Edit by edit: a minibinder for ORF16

The target was ORF16 from Nitrosopumilaceae spindle-shaped virus, or possibly one domain of it: MTYFETLLNEVSTGHFNANYKLIVICKLSSSPNFTETKENLAIELSQNNKDKPHPYFMTHNTVFDVLSKRLGLVEKIDNSYKLAGKLTPDQVKEIKKACKSKMETMA

The starting design was a 69-residue minibinder: MLSLEELIEILRAIKRAEKYLDKNYPKGDKVADKIFDDLIDLSSKVEYEYVKVKGPPSSDEEFYREVFS

The two are predicted to dock like this:
């Protein structure tokens, strides 16, 4: 399977008890060069979940490790994370649509 | 209401479970990945309560020293 197909499958069929993975994937998909700093991702996670603590939260680090080390969907580069592959503009639209749809179903 | 010590014990147990899964289950194991998702959700709720009691840490390093000393 291509990187896009793998990513879309994880978003569409994965089990999520929380929106954390979806928020990170959606943010990276719309970020320049599919890359974002750890700090900005943590802020995104905190802002999209009003009940969650500030950016130095241990749970955020676990999310980043699962996405990178276990799922291979994201790569850690110094103090940043990026998608492990590239997406065309149409593929970005599909991923973002899938992420938003999944989060709405979970809400 | 859970005490600060009880919250810390739960956070330690969650991290220990995560380490066990990572050590004993290969990448791509769907059962392990589902359990990781459950632990992330539980960790989020427990850590939120911890921060309400202790206040937000100033860094990852400070948090790790306080909980995993």

No experimental measurements were used, so every structure and binding effect here is a computational prediction.

The site was mostly helical. The binder's second helix ran across the target's Asn17, Tyr20, Thr62 and Val66 toward Phe57, Met58 and Thr59. At one end, the loop after the binder's first helix met the target's Arg70. At the other, its third helix reached the target's Lys38 and Asn61. Each variant was made by editing the running best binder.

The first variant changed Asp33 to Leu and Ser44 to Ala, both in the second helix. Asp33 had formed a salt bridge with the target's Arg70, and Ser44 had hydrogen-bonded to its Tyr20 and Lys52. With both edits in place, predicted binding rose, and they were kept. Leu33 rested against the target's Leu71, while Ala44 retained only a backbone hydrogen bond to its Thr59. New hydrophobic contact may have outweighed the lost polar bonds, though neither edit was tested alone.

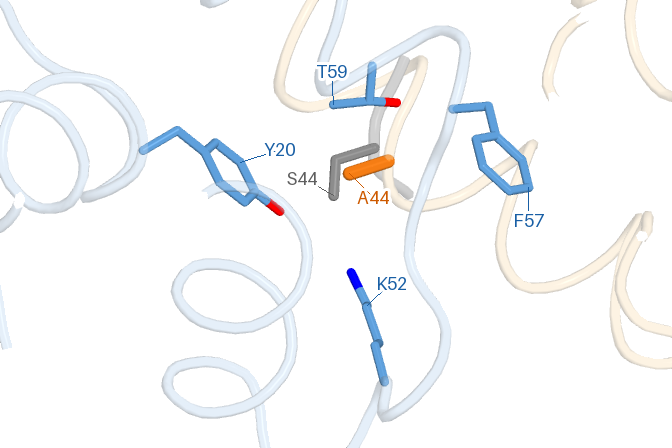
Ser44 to Ala, with the old side chain in gray, the new in orange, and the target's Tyr20, Lys52 and Thr59 in blue. Each close-up shows one of several predicted models, with close polar atoms joined by dashes; the description keeps to bonds found in a majority of the models.

Next came Phe36 to Ser, replacing a second-helix ring that had lain against the target's Val66 and Arg70. Predicted affinity went down, and the edit was dropped. Serine only grazed Val66, probably being too small and polar to cover that patch.

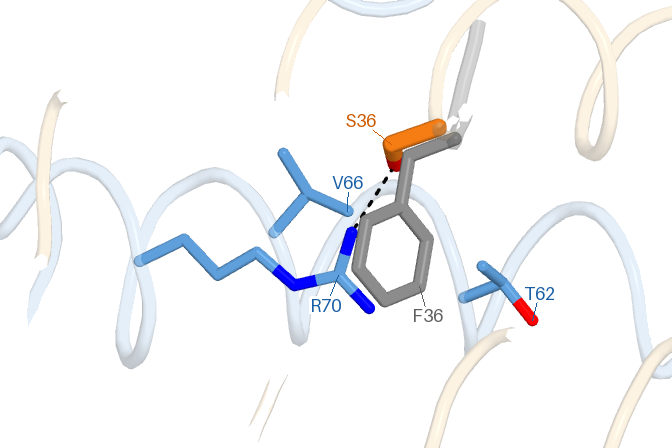
Phe36 to Ser beside the target's Thr62, Val66 and Arg70.

The third variant combined Lys27 to Asp, Glu47 to Gln and Tyr64 to Phe. On the target, loop residue Lys27 had touched Arg70, and third-helix Tyr64 had hydrogen-bonded to Asn61. Glu47, in the second helix, had bonded to the backbone of the target's Phe57, Met58 and Thr59. The prediction was greatly impaired binding, and nothing was kept. Asp27 gained a salt bridge to Arg70, but Phe64 lost the Asn61 bond and Gln47 lost the bond to Thr59's backbone. A neutral amide may suit that backbone less than a carboxylate does, although the blame could be shared.

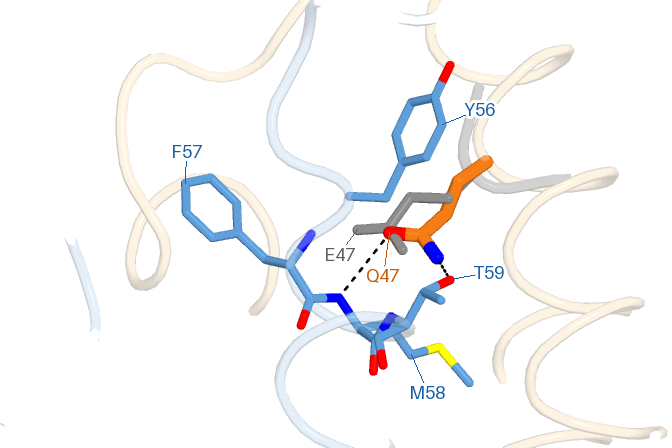
Glu47 to Gln beside the target's Tyr56, Phe57, Met58 and Thr59.

Glu47 to Leu then changed that backbone-binding residue alone. The binder was predicted to be far looser than the running best, so glutamate stayed. No reliable bound arrangement emerged. Leucine's side chain cannot accept hydrogen bonds, which suggests that the polar network here anchored the interface.

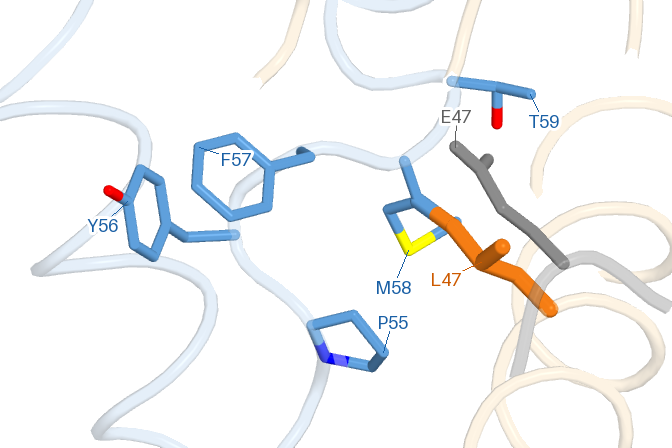
Glu47 to Leu with the target's Pro55 through Thr59.

Ser59 to Phe altered a loop residue just before the third helix that had only brushed the target's Phe57. In computed binding, the result was a large loss relative to the running best, and the edit was discarded. Phe59 found no lasting contact, and the binder's neighboring Asp60 lost its hold on the target's Lys38 and Phe57. Serine often caps the start of a helix, so it may have been positioning that neighbor.

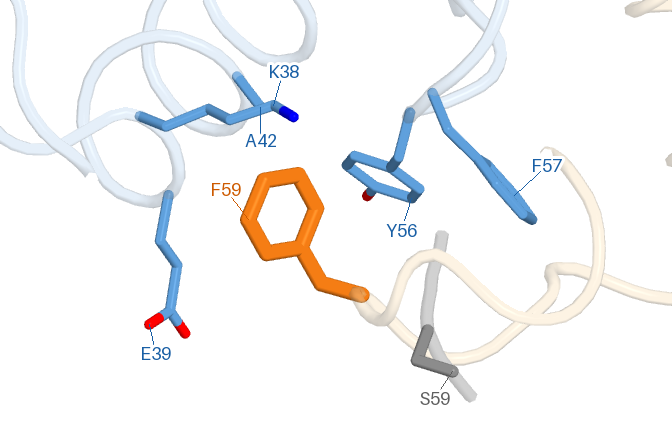
Ser59 to Phe near the target's Lys38, Tyr56 and Phe57.

Asp60 to Glu lengthened that neighbor, which had paired with the target's Lys38 and leaned on its Phe57. Carrying this edit, the binder was predicted to be stronger than the running best, and took its place. Glu60 kept both contacts and added a hydrogen bond to the target's Asn61, plausibly because the extra methylene extended its reach.

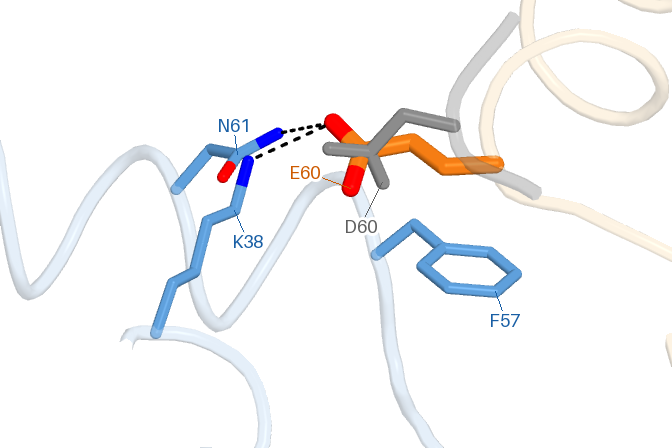
Asp60 to Glu with the target's Lys38, Phe57 and Asn61.

Tyr48 to Asp removed a second-helix ring that had rested on the target's Lys52 and Tyr56. With it in place, modelled binding stayed about level, and tyrosine was retained. Asp48 still touched Tyr56 and hydrogen-bonded to both it and the target's His54, so polar bonds apparently compensated for the missing ring.

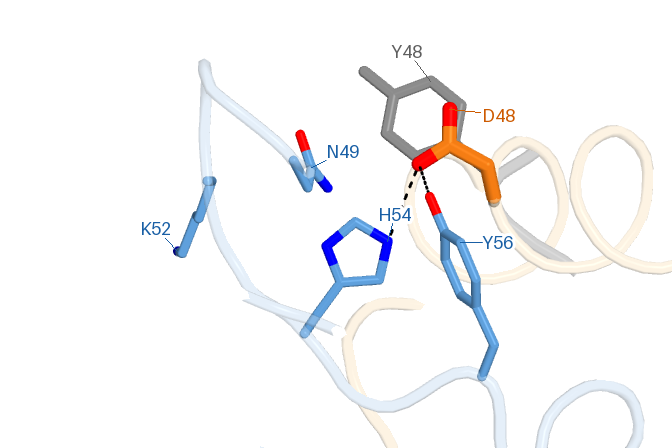
Tyr48 to Asp near the target's Lys52, His54 and Tyr56.

The next variant joined Glu18 to Arg, Asp41 to Ala and Glu60 to Leu. On the target, first-helix Glu18 had bonded to Thr62, second-helix Asp41 had skimmed Asn17 and Ala18, and Glu60 had held Lys38, Phe57 and Asn61. Predicted affinity dropped sharply, and the set was rejected. Arg18 added a salt bridge to the target's Asp65 and Ala41 settled against Asn17, but Leu60 kept only the Phe57 contact. Losing Glu60's polar bonds was a likely cost, though not an isolated one.

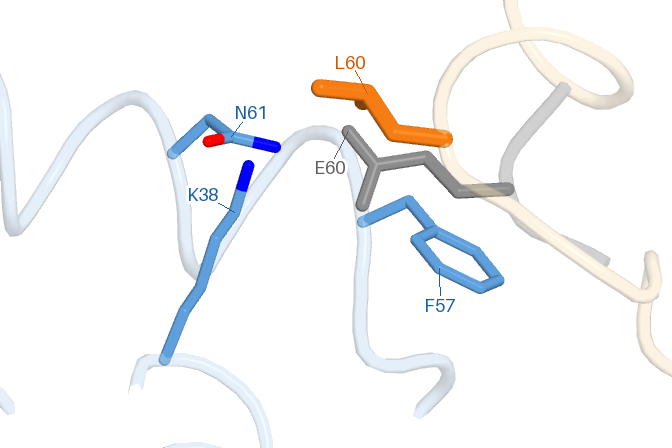
Glu60 to Leu with the target's Lys38, Phe57 and Asn61.

Glu18 to Lys, Lys27 to Pro and Asp41 to Val followed. Lys27 had lain against the target's Lys69 and Arg70, while the two acids met its Thr62 and Asn17 as before. The model indicated improved binding, and all three edits were carried forward. Lys18 preserved the Thr62 bond, Pro27 touched Arg70, and Val41 made fuller contact with Asn17. Proline may have stiffened the loop and valine improved the fit, but their contributions could not be separated.

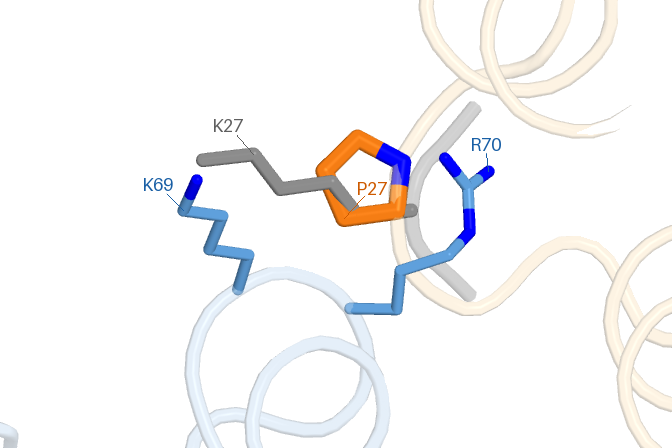
Lys27 to Pro beside the target's Lys69 and Arg70.

Pro27 to Gly and Glu60 to Asp edited both ends of the interface, where proline met the target's Arg70 and glutamate its Lys38, Phe57 and Asn61. The binder was expected to be looser than the running best, which stood. Asp60 lacked the Asn61 bond, consistent with the earlier comparison of these acids. Gly27 gained a backbone bond to Arg70 while the binder's Pro26 lost one, perhaps reflecting a more flexible loop.

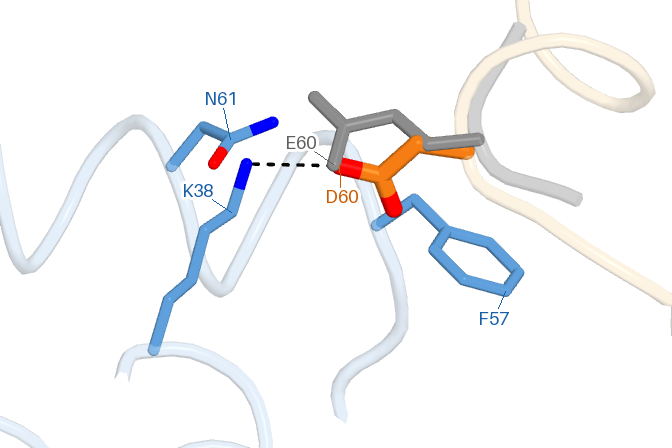
Glu60 to Asp with the target's Lys38, Phe57 and Asn61.

Another variant combined Lys18 to Ala, Phe36 to Tyr and Phe63 to Leu, one edit per helix. On the target, Lys18 had bonded to Thr62, Phe36 had covered Val66 and Arg70, and Phe63 had touched Phe57 and Met58. Computed binding showed a loss against the running best, so none was kept. Tyr36 added contact with Thr62, but Ala18 no longer held it and Leu63 lost Met58. The smaller side chains may have given up more than tyrosine supplied.

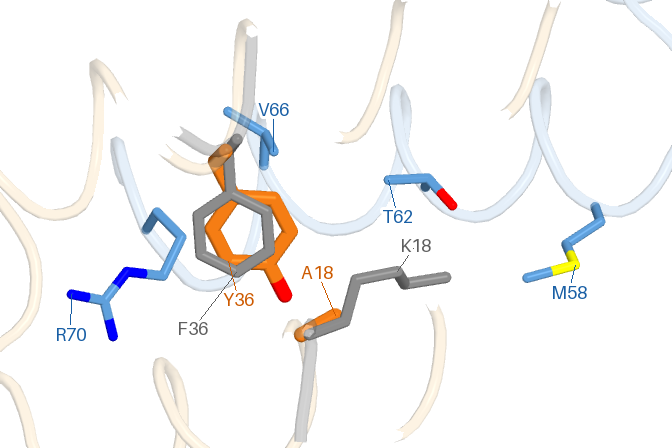
Phe36 to Tyr and Lys18 to Ala near the target's Met58, Thr62, Val66 and Arg70.

Then came Ile14 to Leu, Ile40 to Leu and Ala44 to Gln. First-helix Ile14 had touched the target's Met58, while second-helix Ile40 sat among its Tyr20, Thr62 and Val63, and Ala44 met its Tyr20 and Thr59. Carrying these edits, the binder was predicted to be weaker, and was set aside. Both leucines kept the same partners and Gln44 added the target's Tyr56, but the binder's Ser43 lost packing and a backbone bond with Thr59. Bulkier glutamine or altered branching may have nudged the helix.

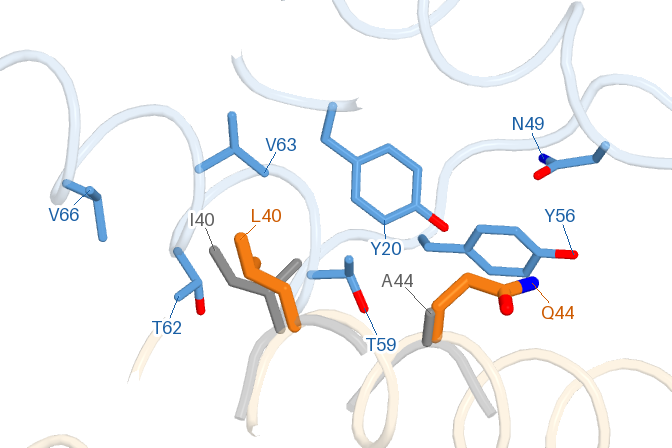
Ile40 to Leu and Ala44 to Gln among the target's Tyr20, Tyr56, Thr59, Thr62 and Val63.

Asp38 to Ser was paired with Glu60 to Ile. Second-helix Asp38 had hydrogen-bonded to the target's Asn17, and Glu60 had engaged its Lys38, Phe57 and Asn61. With the pair in place, predicted binding fell, and both were dropped. Ser38 maintained its bond, whereas Ile60 kept only Phe57, again suggesting a cost for removing that carboxylate.

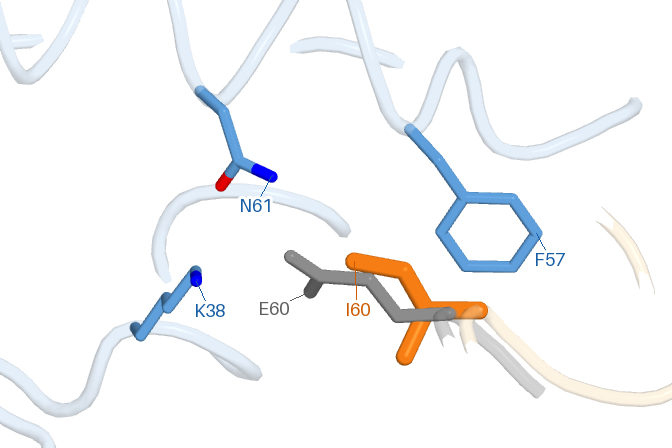
Glu60 to Ile with the target's Lys38, Phe57 and Asn61.

Pro27 to Glu and Ala32 to Asp placed acids near the target's Arg70, which proline had leaned on and second-helix alanine had scarcely reached. Computed affinity went down, leaving the running best unchanged. Glu27 touched the target's Lys69, Asp32 found no steady partner, and the binder's Pro26 lost its Arg70 bond. Neither acid formed a salt bridge, so loop shape may have mattered more than complementary charge.

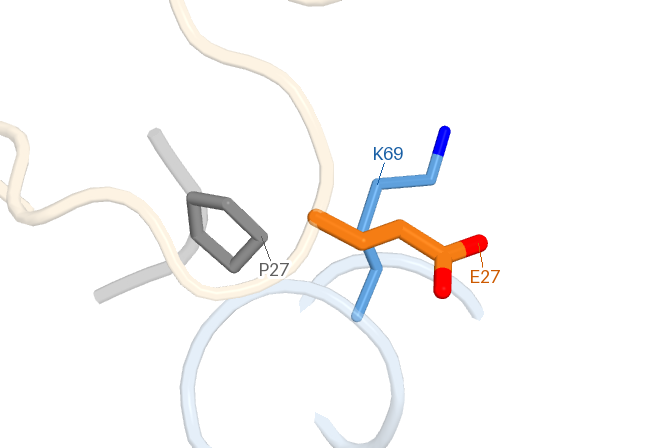
Pro27 to Glu near the target's Lys69, with the old binder laid onto the new pose.

Ser59 to Val revisited the loop serine that lightly touched the target's Phe57. The model returned severely impaired binding, and serine stayed. Val59 made no stable contact, and the binder's Glu60 lost its bonds to the target's Lys38 and Asn61. Two hydrophobic replacements of different sizes had now disrupted the adjacent acid, supporting a structural role for serine.

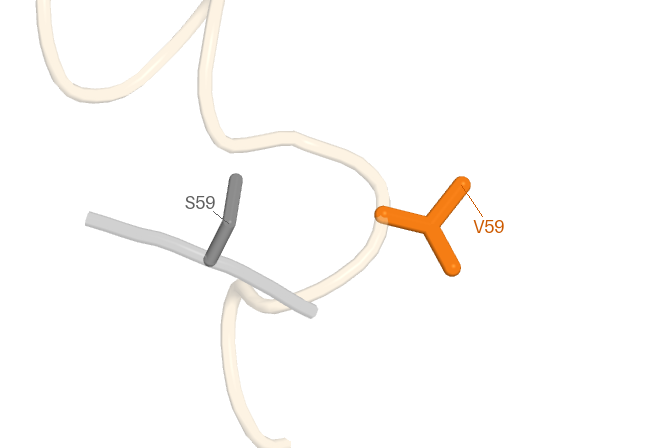
Ser59 to Val, with the old binder laid onto the new pose and no target residue close enough to draw.

Lys18 to Thr, Phe36 to Tyr and Glu60 to Pro came together. On the target, Lys18 had met Thr62, Phe36 had met Val66 and Arg70, and Glu60 had met Lys38, Phe57 and Asn61. The binder was predicted to be much looser than the running best, and was not kept. Tyr36 again added Thr62, but Thr18 hardly reached it and Pro60 retained only Phe57. The lost polar bonds probably contributed, though no single edit could be blamed.

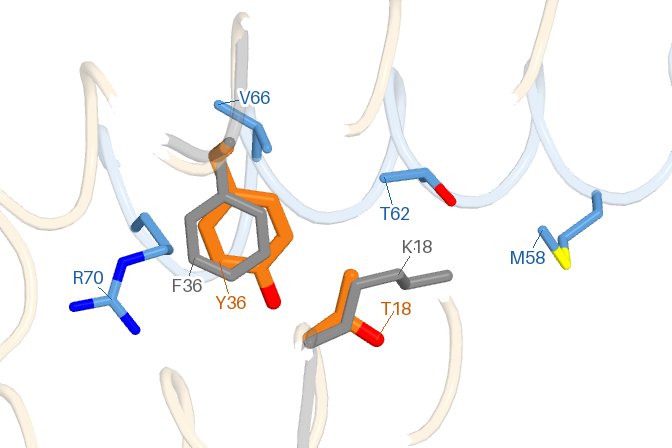
Phe36 to Tyr and Lys18 to Thr near the target's Met58, Thr62, Val66 and Arg70.

The overall best was the ninth variant, predicted to bind far better than the start, with a confidently modelled interface. It carried Glu18 to Lys, Lys27 to Pro, Asp33 to Leu, Asp41 to Val, Ser44 to Ala and Asp60 to Glu.

Its sequence was: MLSLEELIEILRAIKRAKKYLDKNYPPGDKVALKIFDDLIVLSAKVEYEYVKVKGPPSSEEEFYREVFS

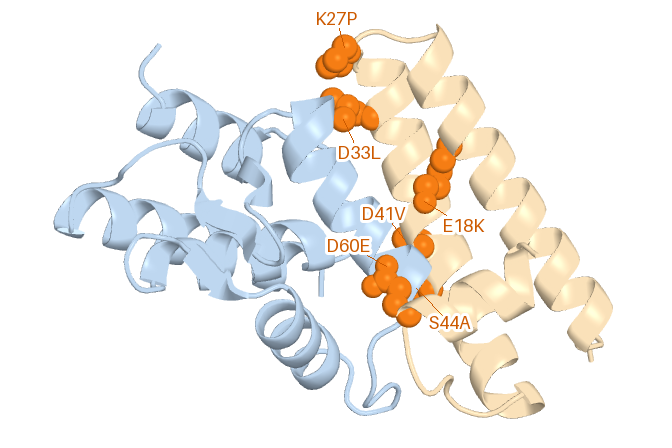
The whole final complex, with the target in pale blue, the binder in pale orange, and side chains that differ from the start as orange spheres.

Against this target, the predictions most directly favored four binder residues: Glu47 to bond with the backbone of the target's Phe57 through Thr59, Glu60 to reach both its Lys38 and Asn61, aromatic Phe36 to cover its Val66 and Arg70, and small, polar Ser59, apparently to position Glu60. Binder position 48 accepted either tyrosine or aspartate.

On the less certain evidence of grouped edits, they favored a nonpolar second-helix face of Leu33, Ile40, Val41 and small Ala44, along with Pro27 beside the target's Arg70 and a long, hydrogen-bonding side chain at position 18 for its Thr62. They argued against hydrophobic replacements at binder positions 47, 59 and probably 60, shrinking Phe36 to serine, and adding acids near the target's Arg70 on the strength of charge alone.